A tyrosine, one of several set among lysines and serines, marked the largely helical site addressed here on a HEPN domain-containing protein from Clostridia. Every structure and binding outcome below was computed, and none was measured.

Target sequence: MDEKIITLSKYRLQKAKEDLEAAKLNFENKLFKASINRSYYAIFHGIRAVNAIKQFDSKKHSGVISYFNQNFIHTGIFDKNVYKLITSAYKIREKSDYDDFYIATKEEAEKQLKNAEKFLLIIEEYLNKKVYYDTL

Starting minibinder: DDFDKDLDDSVLDIMNEFWYQVAFINQDKSLSDEERDREELRFALNFLKEHGKDPKVAKQLLLALDIIMQ

Here is the predicted structure of the unmutated complex.
Amino acid sequence: MDEKIITLSKYRLQKAKEDLEAAKLNFENKLFKASINRSYYAIFHGIRAVNAIKQFDSKKHSGVISYFNQNFIHTGIFDKNVYKLITSAYKIREKSDYDDFYIATKEEAEKQLKNAEKFLLIIEEYLNKKVYYDTL
Amino acid sequence: DDFDKDLDDSVLDIMNEFWYQVAFINQDKSLSDEERDREELRFALNFLKEHGKDPKVAKQLLLALDIIMQ
């Protein structure tokens, strides 16, 4: 695989991890809306890290998500229940960002944080084992 | 939460087919960006008409439609 493709994938995975760390810090500081927002973008950039292997990207959320579903979930590389982590994070981030009456709770923010952690562990294991070939 | 109750295997299979088709539309190099956006929306609305009589499916397709409109 082209070294530039792997470098781009690793860069995007690092960006996803930075979003996850921001989600954790916001959660710890009781900034639950910000934590929910960062949890979604941790997942989103994790998806972009995986799609980079196929040299695919999109400016649209639907482009990024549909490509991942077609090439990595439909194919059986990831369990179809991984889809649930993506849609849950999107739904709650949308509600938190655009529903004037939504109150972000600790429980919801913690759930989304744990889901983002789980998602990134799943994709990082795949990328390290099947793509990056770096065990150190 | 929708995660545990409304996304059983049959709903997941329908959503998988939905996104599979959306992926083809988004990758269609014969269309302009505007044409892809219009075709994506047209497809999603038609898919909702075809599959949306089941409330569990309709709920997921409405969320997917919101994603598409981002």
């Amino acid at each position: 695989m082209d070294e530039k493709i792997i470098t781009l994938s690793k860069y995007r995975l690092q960006k996803a991890k930075e979003d996850l760390e921001a989600a954790k810090l916001n959660f710890e500081n009781k900034l639950f809306k910000a934590s929910i927002n960062r949890s979604y973008y941790a997942i989103f950039h994790g998806i972009r890290a995986v799609n980079a292997i196929k040299q695919f990207d999109s400016k649209k959320h639907s482009g990024v998500i549909s490509y991942f579903n077609q090439n990595f979930i439909h194919t059986g590389i990831f369990d179809k229940n991984v889809y649930k982590l993506i849609t849950s994070a999107y739904k709650i981030r949308e509600k938190s960002d655009y529903d004037d009456f939504y109150i972000a709770t600790k429980e919801e923010a913690e759930k989304q944080l744990k889901n983002a952690e789980k998602f990134l562990l799943i994709i990082e294991e795949y990328l390290n084992k099947k793509v990056y070939y770096d065990t150190l | 939460d929708d995660f545990d109750k409304d996304l059983d295997d049959s709903v997941l299979d329908i959503m998988n087919e939905f996104w599979y088709q959306v992926a083809f539309i988004n990758q269609d190099k014969s269309l302009s960006d505007e044409e892809r956006d219009r075709e994506e929306l047209r497809f999603a609305l038609n898919f909702l008409k075809e599959h949306g009589k089941d409330p569990k499916v309709a709920k997921q397709l409405l969320l997917a439609l919101d994603i598409i409109m981002q």

The binder's second helix laid M15 and W19 against target Y83, while its fourth set L63 and I67 against target Y90. Acidic binder residues paired with target K60, K80 and K111.

The first candidate combined D9P, L12T and Q27H in the second helix. D9 had paired with target K80, L12 had touched target K80 and K84, and Q27 had met target Y67 and Q70. Next to the starting design, it was predicted to bind far worse and was dropped. H27 added target F56, but P9 lost the salt bridge and T12 lost target K84. Proline may also have distorted the backbone, although no change was isolated.

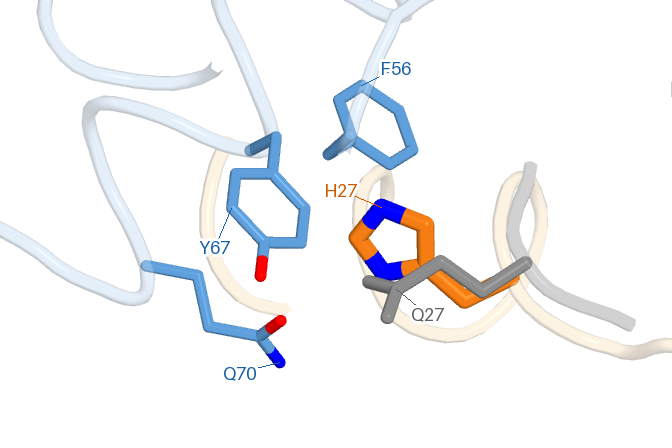
Q27H beside target F56, Y67 and Q70, with the old side chain gray, the new orange and target residues blue. In every panel, a dashed line is a polar contact in that particular model; the text follows the consensus of the predictions, so the two can differ.

N16L, Y20N and F24Y followed in the same helix. N16 and Y20 had contacted target H74, and Y20 and, marginally, F24 had reached target Q70. Modelling suggested better binding, and all three were kept. L16 settled against target N69, I73 and K80, N20 hydrogen-bonded to target Q70, and Y24 stayed peripheral. Either the nonpolar packing or the hydrogen bonding could have helped.

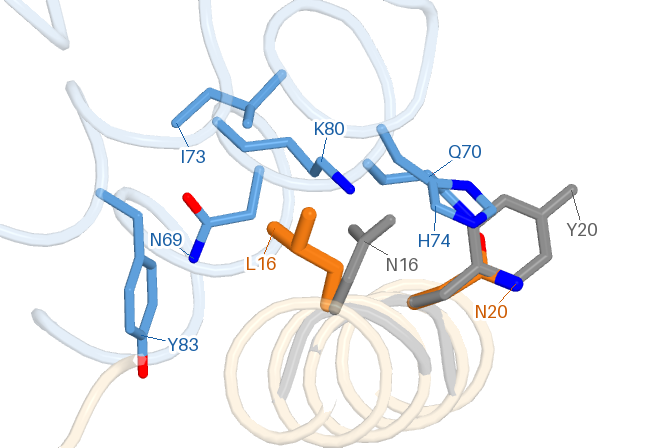
N16L and Y20N near target N69, Q70, I73 and H74.

D13E lengthened a second-helix acid paired with target K80. It was expected to leave binding as it was and was not retained. The salt bridge persisted, suggesting that the flexible lysine accommodated either length.

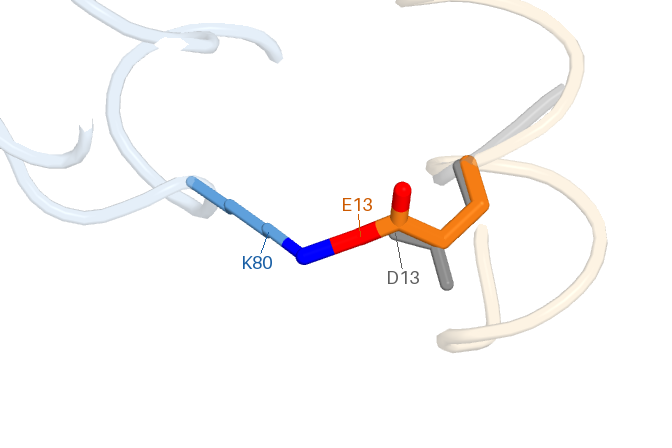
D13E beside target K80.

D66R reversed a fourth-helix charge that had hydrogen-bonded to target Y90 close to the acidic target E94. The change was predicted to enhance affinity and was carried forward. R66 formed a salt bridge with that glutamate, so relief of charge repulsion was a likely cause.

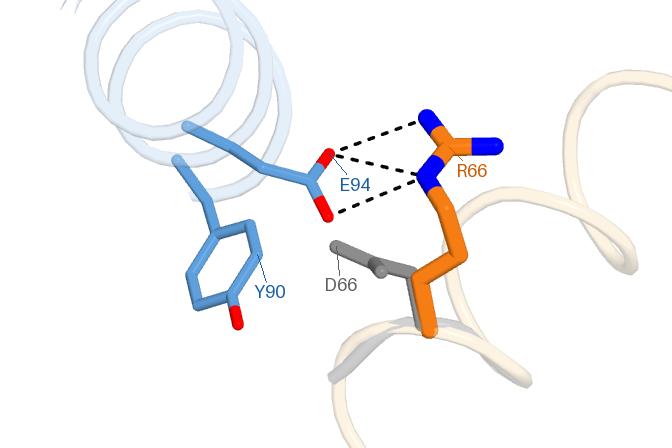
D66R with target Y90 and E94.

I68Y enlarged a fourth-helix residue that had only grazed target S62. What followed for modelled binding was severe impairment, and isoleucine stayed. Y68 pressed against that serine, while R66 lost target E94 and L63 lost target T87. The bulky ring may have displaced the helix.

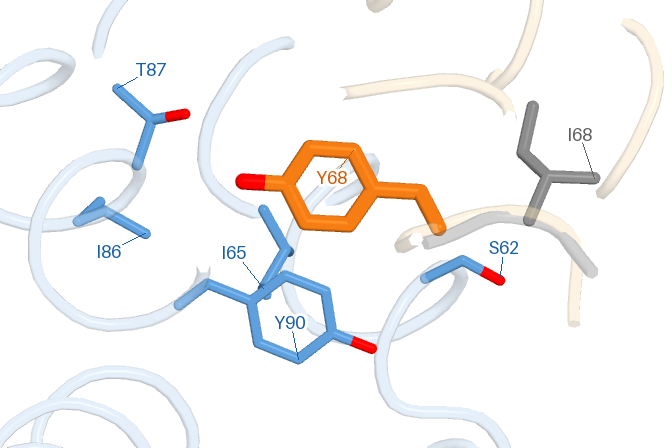
I68Y near target S62, T87 and Y90.

L12T and V22F altered the second helix, where L12 had rested on target K80, Y83 and K84, and V22 on target S66. Next to the best design so far, this candidate was predicted to bind better and replaced it. T12 gave up target K84, which now paired with binder D9, and F22 spanned target S62 and S66. The ring's broader coverage plausibly helped, but neither change was tested alone.

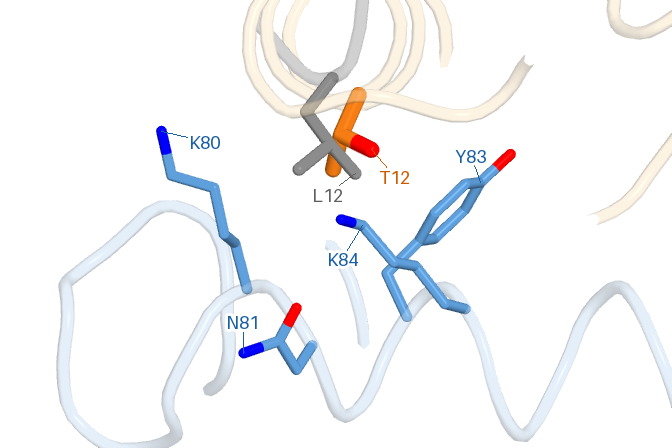
L12T among target K80, Y83 and K84.

D4V, N26T and I67D came next. First-helix D4 had bonded to target S88, K91 and K111, N26 had skirted target G63, and I67 had lain against target S62 and Y90. The calculation suggested poorer binding, and none was kept. V4 lost the salt bridges, T26 remained marginal, and D67 hydrogen-bonded to target H61 and S62. These bonds perhaps failed to repay the lost pairing and the cost of removing water from aspartate.

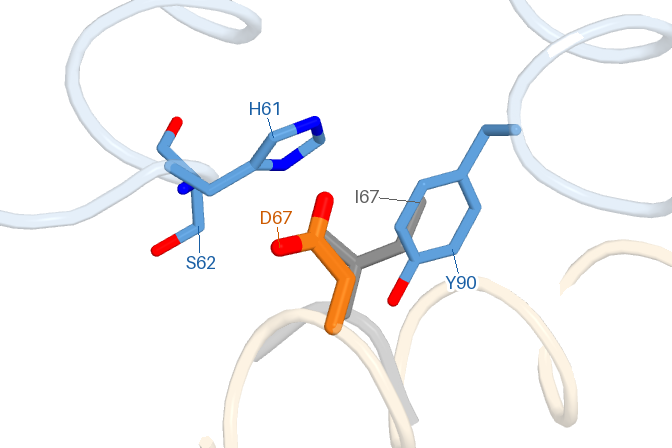
I67D with target H61, S62 and Y90.

D4N alone neutralized the aspartate facing target K91 and K111. Binding was expected to remain about the same, so D4 stayed. N4 hydrogen-bonded to target T87 and the backbone of target K84, possibly offsetting the lost salt bridges.

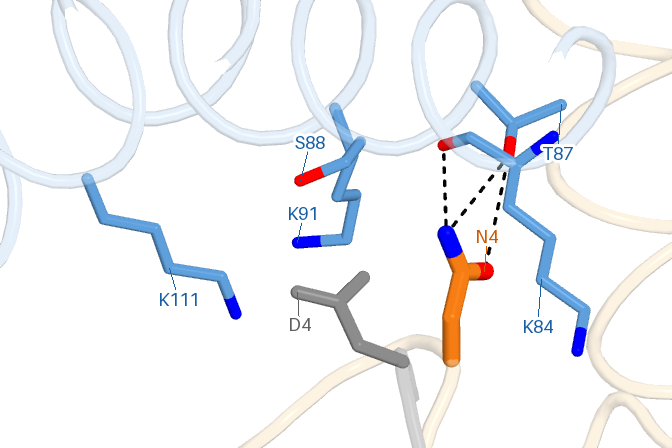
D4N near target K84, T87, K91 and K111.

R66H and I67E replaced the arginine paired with target E94 and the isoleucine against target S62 and Y90. The pair was predicted to reduce affinity sharply and was discarded. H66 hydrogen-bonded to target E94, while E67 paired with target R93 but also approached E94. Repulsion from that glutamate may thus have returned.

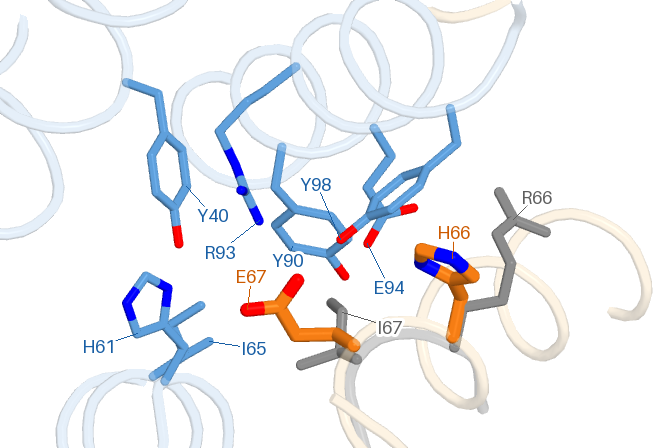
R66H and I67E near target Y90, R93, E94 and Y98.

D37K, in the third helix, and R66I removed the salt-bridge partners of target K60 and E94, respectively. The computed result was no net effect on binding, and neither was adopted. K37 faced a like charge, and I66 still touched target E94. Unless the changes offset each other, neither bridge was essential, and the earlier gain at position 66 probably came from removing aspartate.

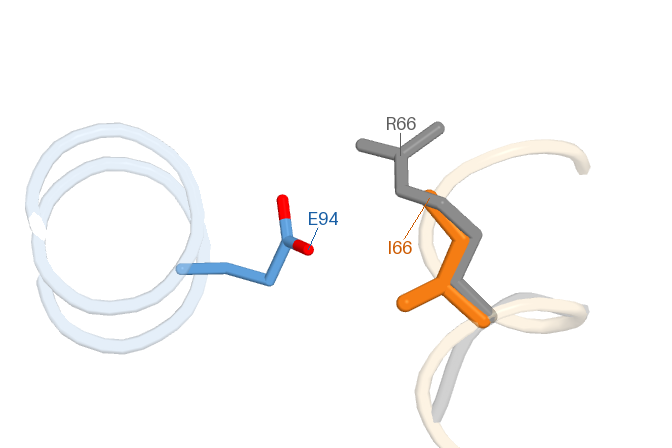
R66I beside target E94.

D9A, Q27F and I67E were then combined. D9 had engaged target K80 and K84, Q27 target Y67 and Q70, and I67 target S62 and Y90. Against the best design so far, the candidate was predicted to bind far worse and was rejected. A9 made no lasting contact, F27 gained target F56 but lost the hydrogen bond to target Q70, and E67 kept isoleucine's neighbours. Lost polar bonds and charge at a packing position could both have contributed.

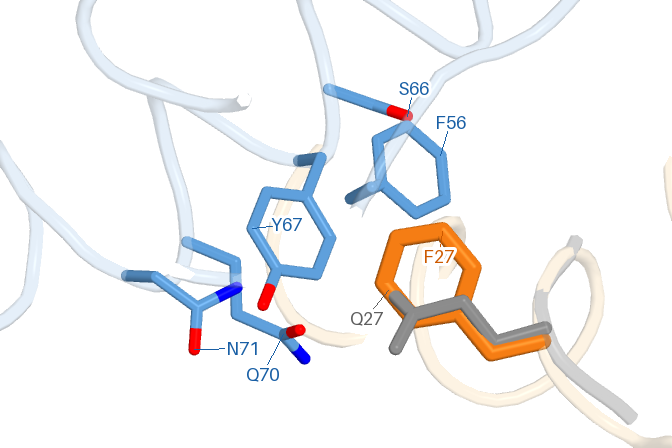
Q27F near target F56, Y67 and Q70.

A23P, R66Q and I67V changed an alanine nestled against target S66 and Q70, along with the residues facing target E94 and Y90. Modelling suggested much poorer binding, and the set was dropped. P23 lost steady contact and Q66 lost the salt bridge, whereas V67 kept similar packing. Proline, lacking a backbone amide hydrogen, may have disrupted the second helix.

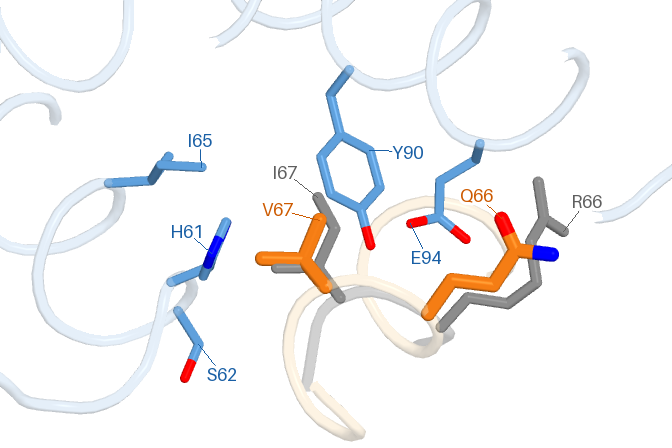
R66Q and I67V with target S62, Y90 and E94.

W19S and Q27V shortened two second-helix side chains. W19 had covered target S66, N69 and Y83, hydrogen-bonding to the last, and Q27 had bonded to target Q70. The changes were expected to weaken binding greatly and were not kept. S19 reached only target N69, and V27 touched target F56 and Y67 without a hydrogen bond. Loss of the broad indole surface was a plausible, though not isolated, cause.

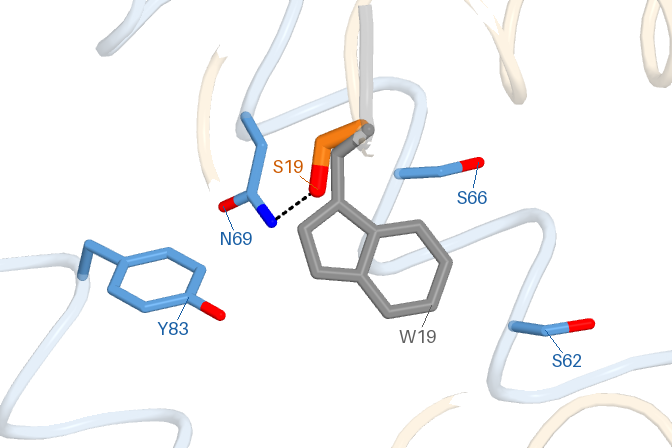
W19S among target S62, S66, N69 and Y83.

D4E extended the acid that met target S88, K91 and K111. It was predicted to be affinity-neutral and was set aside. E4 held target S88 and K111 but released K91, suggesting that this bridge was dispensable.

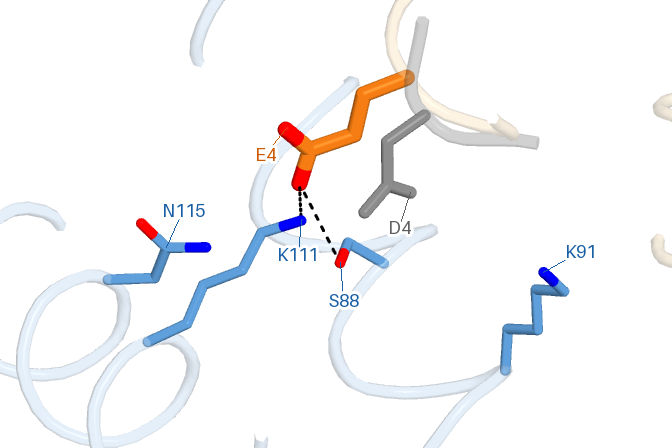
D4E near target S88, K91 and K111.

N26Y and D37E altered an asparagine lightly brushing target F56, G63 and S66 and the partner of target K60. No net change in modelled binding followed, and neither was retained. Y26 lay against target F56 and G63 and hydrogen-bonded to target S58, while E37 kept the salt bridge. The contacts did not explain the lack of gain.

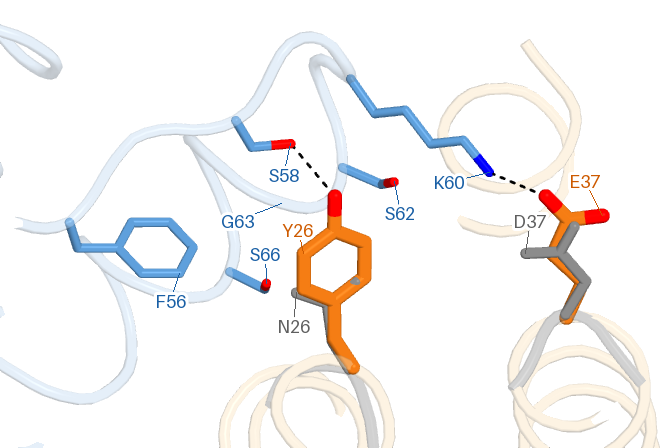
N26Y and D37E with target F56, S58, K60 and G63.

N26M replaced the same loosely engaged asparagine on its own. This candidate was predicted to bind about as well as the best design so far, which stood. M26 contacted target F56 and G63, again suggesting that extra packing there was worth little.

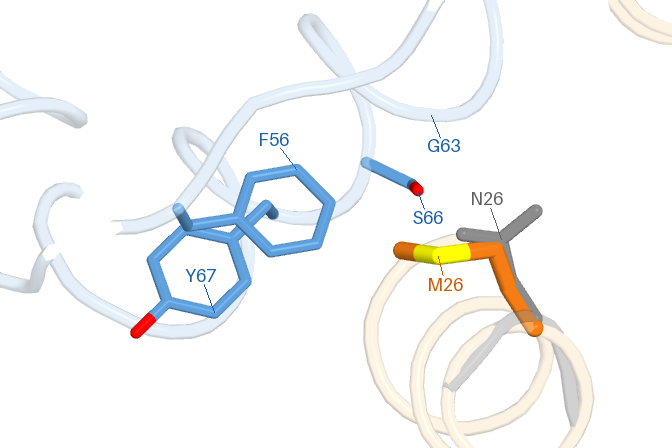
N26M near target F56, G63 and S66.

M15K and I67V changed the nonpolar residues resting on target Y83 and Y90, respectively. The calculation suggested far poorer binding, and both were discarded. K15 hydrogen-bonded to target Y83 and T87 and V67 kept its neighbours, but binder L7 and T12 lost target Y83. A charge may have unsettled that cluster, although the smaller valine could also have mattered.

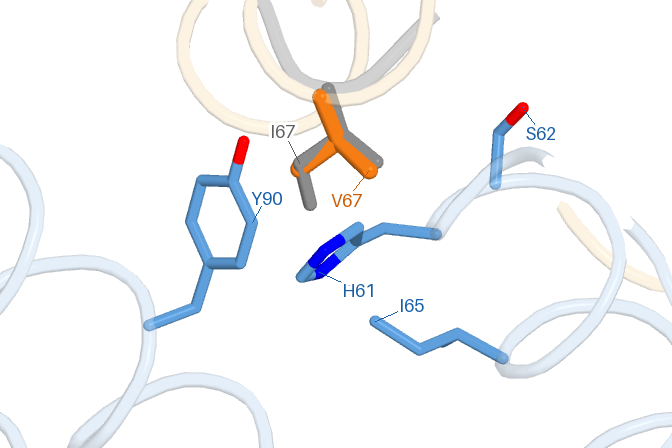
I67V beside target H61, S62, I65 and Y90.

T12Y placed a ring where threonine had touched target K80 and Y83. It was expected to leave binding essentially unchanged and was not adopted. Y12 added a hydrogen bond to the backbone of target K80, while D4 lost target S88 and K111, so gains and losses perhaps cancelled.

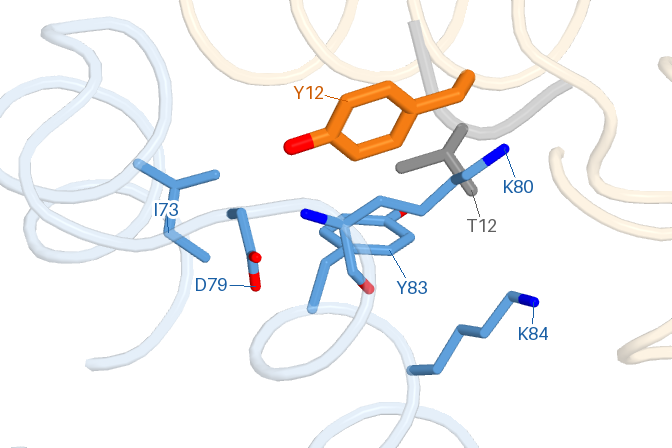
T12Y near target K80, Y83 and K84.

The best design overall carried L12T, N16L, Y20N, V22F, F24Y and D66R. It was predicted to bind far better than the start, with a confidently modelled interface.

Final sequence: DDFDKDLDDSVTDIMLEFWNQFAYINQDKSLSDEERDREELRFALNFLKEHGKDPKVAKQLLLALRIIMQ

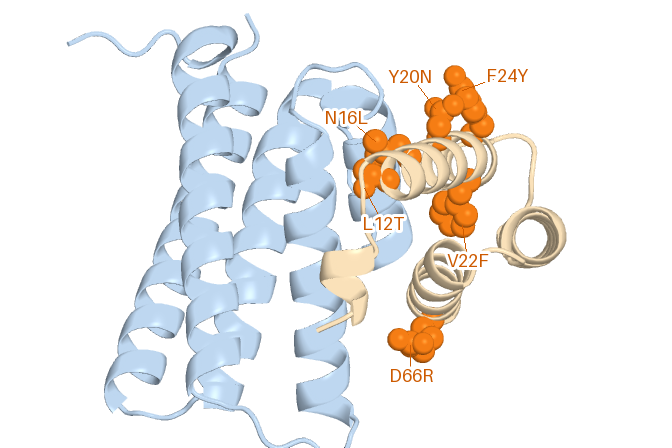
The final complex, with the target pale blue, the binder pale orange and side chains differing from the start as orange spheres.

The predictions favored a binder that covered target Y83 and Y90 with largely nonpolar side chains: M15, L16 and W19 on the former, L63 and I67 on the latter. They also favored an aromatic F22 and a small A23 over target S66, with the amides N20 and Q27 hydrogen-bonding to target Q70, although these preferences rested on combined changes. The clearest single lesson was to avoid aspartate at binder position 66, opposite target E94, where arginine served and isoleucine appeared tolerable. Binder acids complemented the target's lysines, but positions 4, 12, 13, 26 and 37 accepted alternatives. The predictions disfavored tyrosine at 68, as well as candidates with proline in the second helix, charge at 15 or 67, or a smaller side chain at 19 or 67.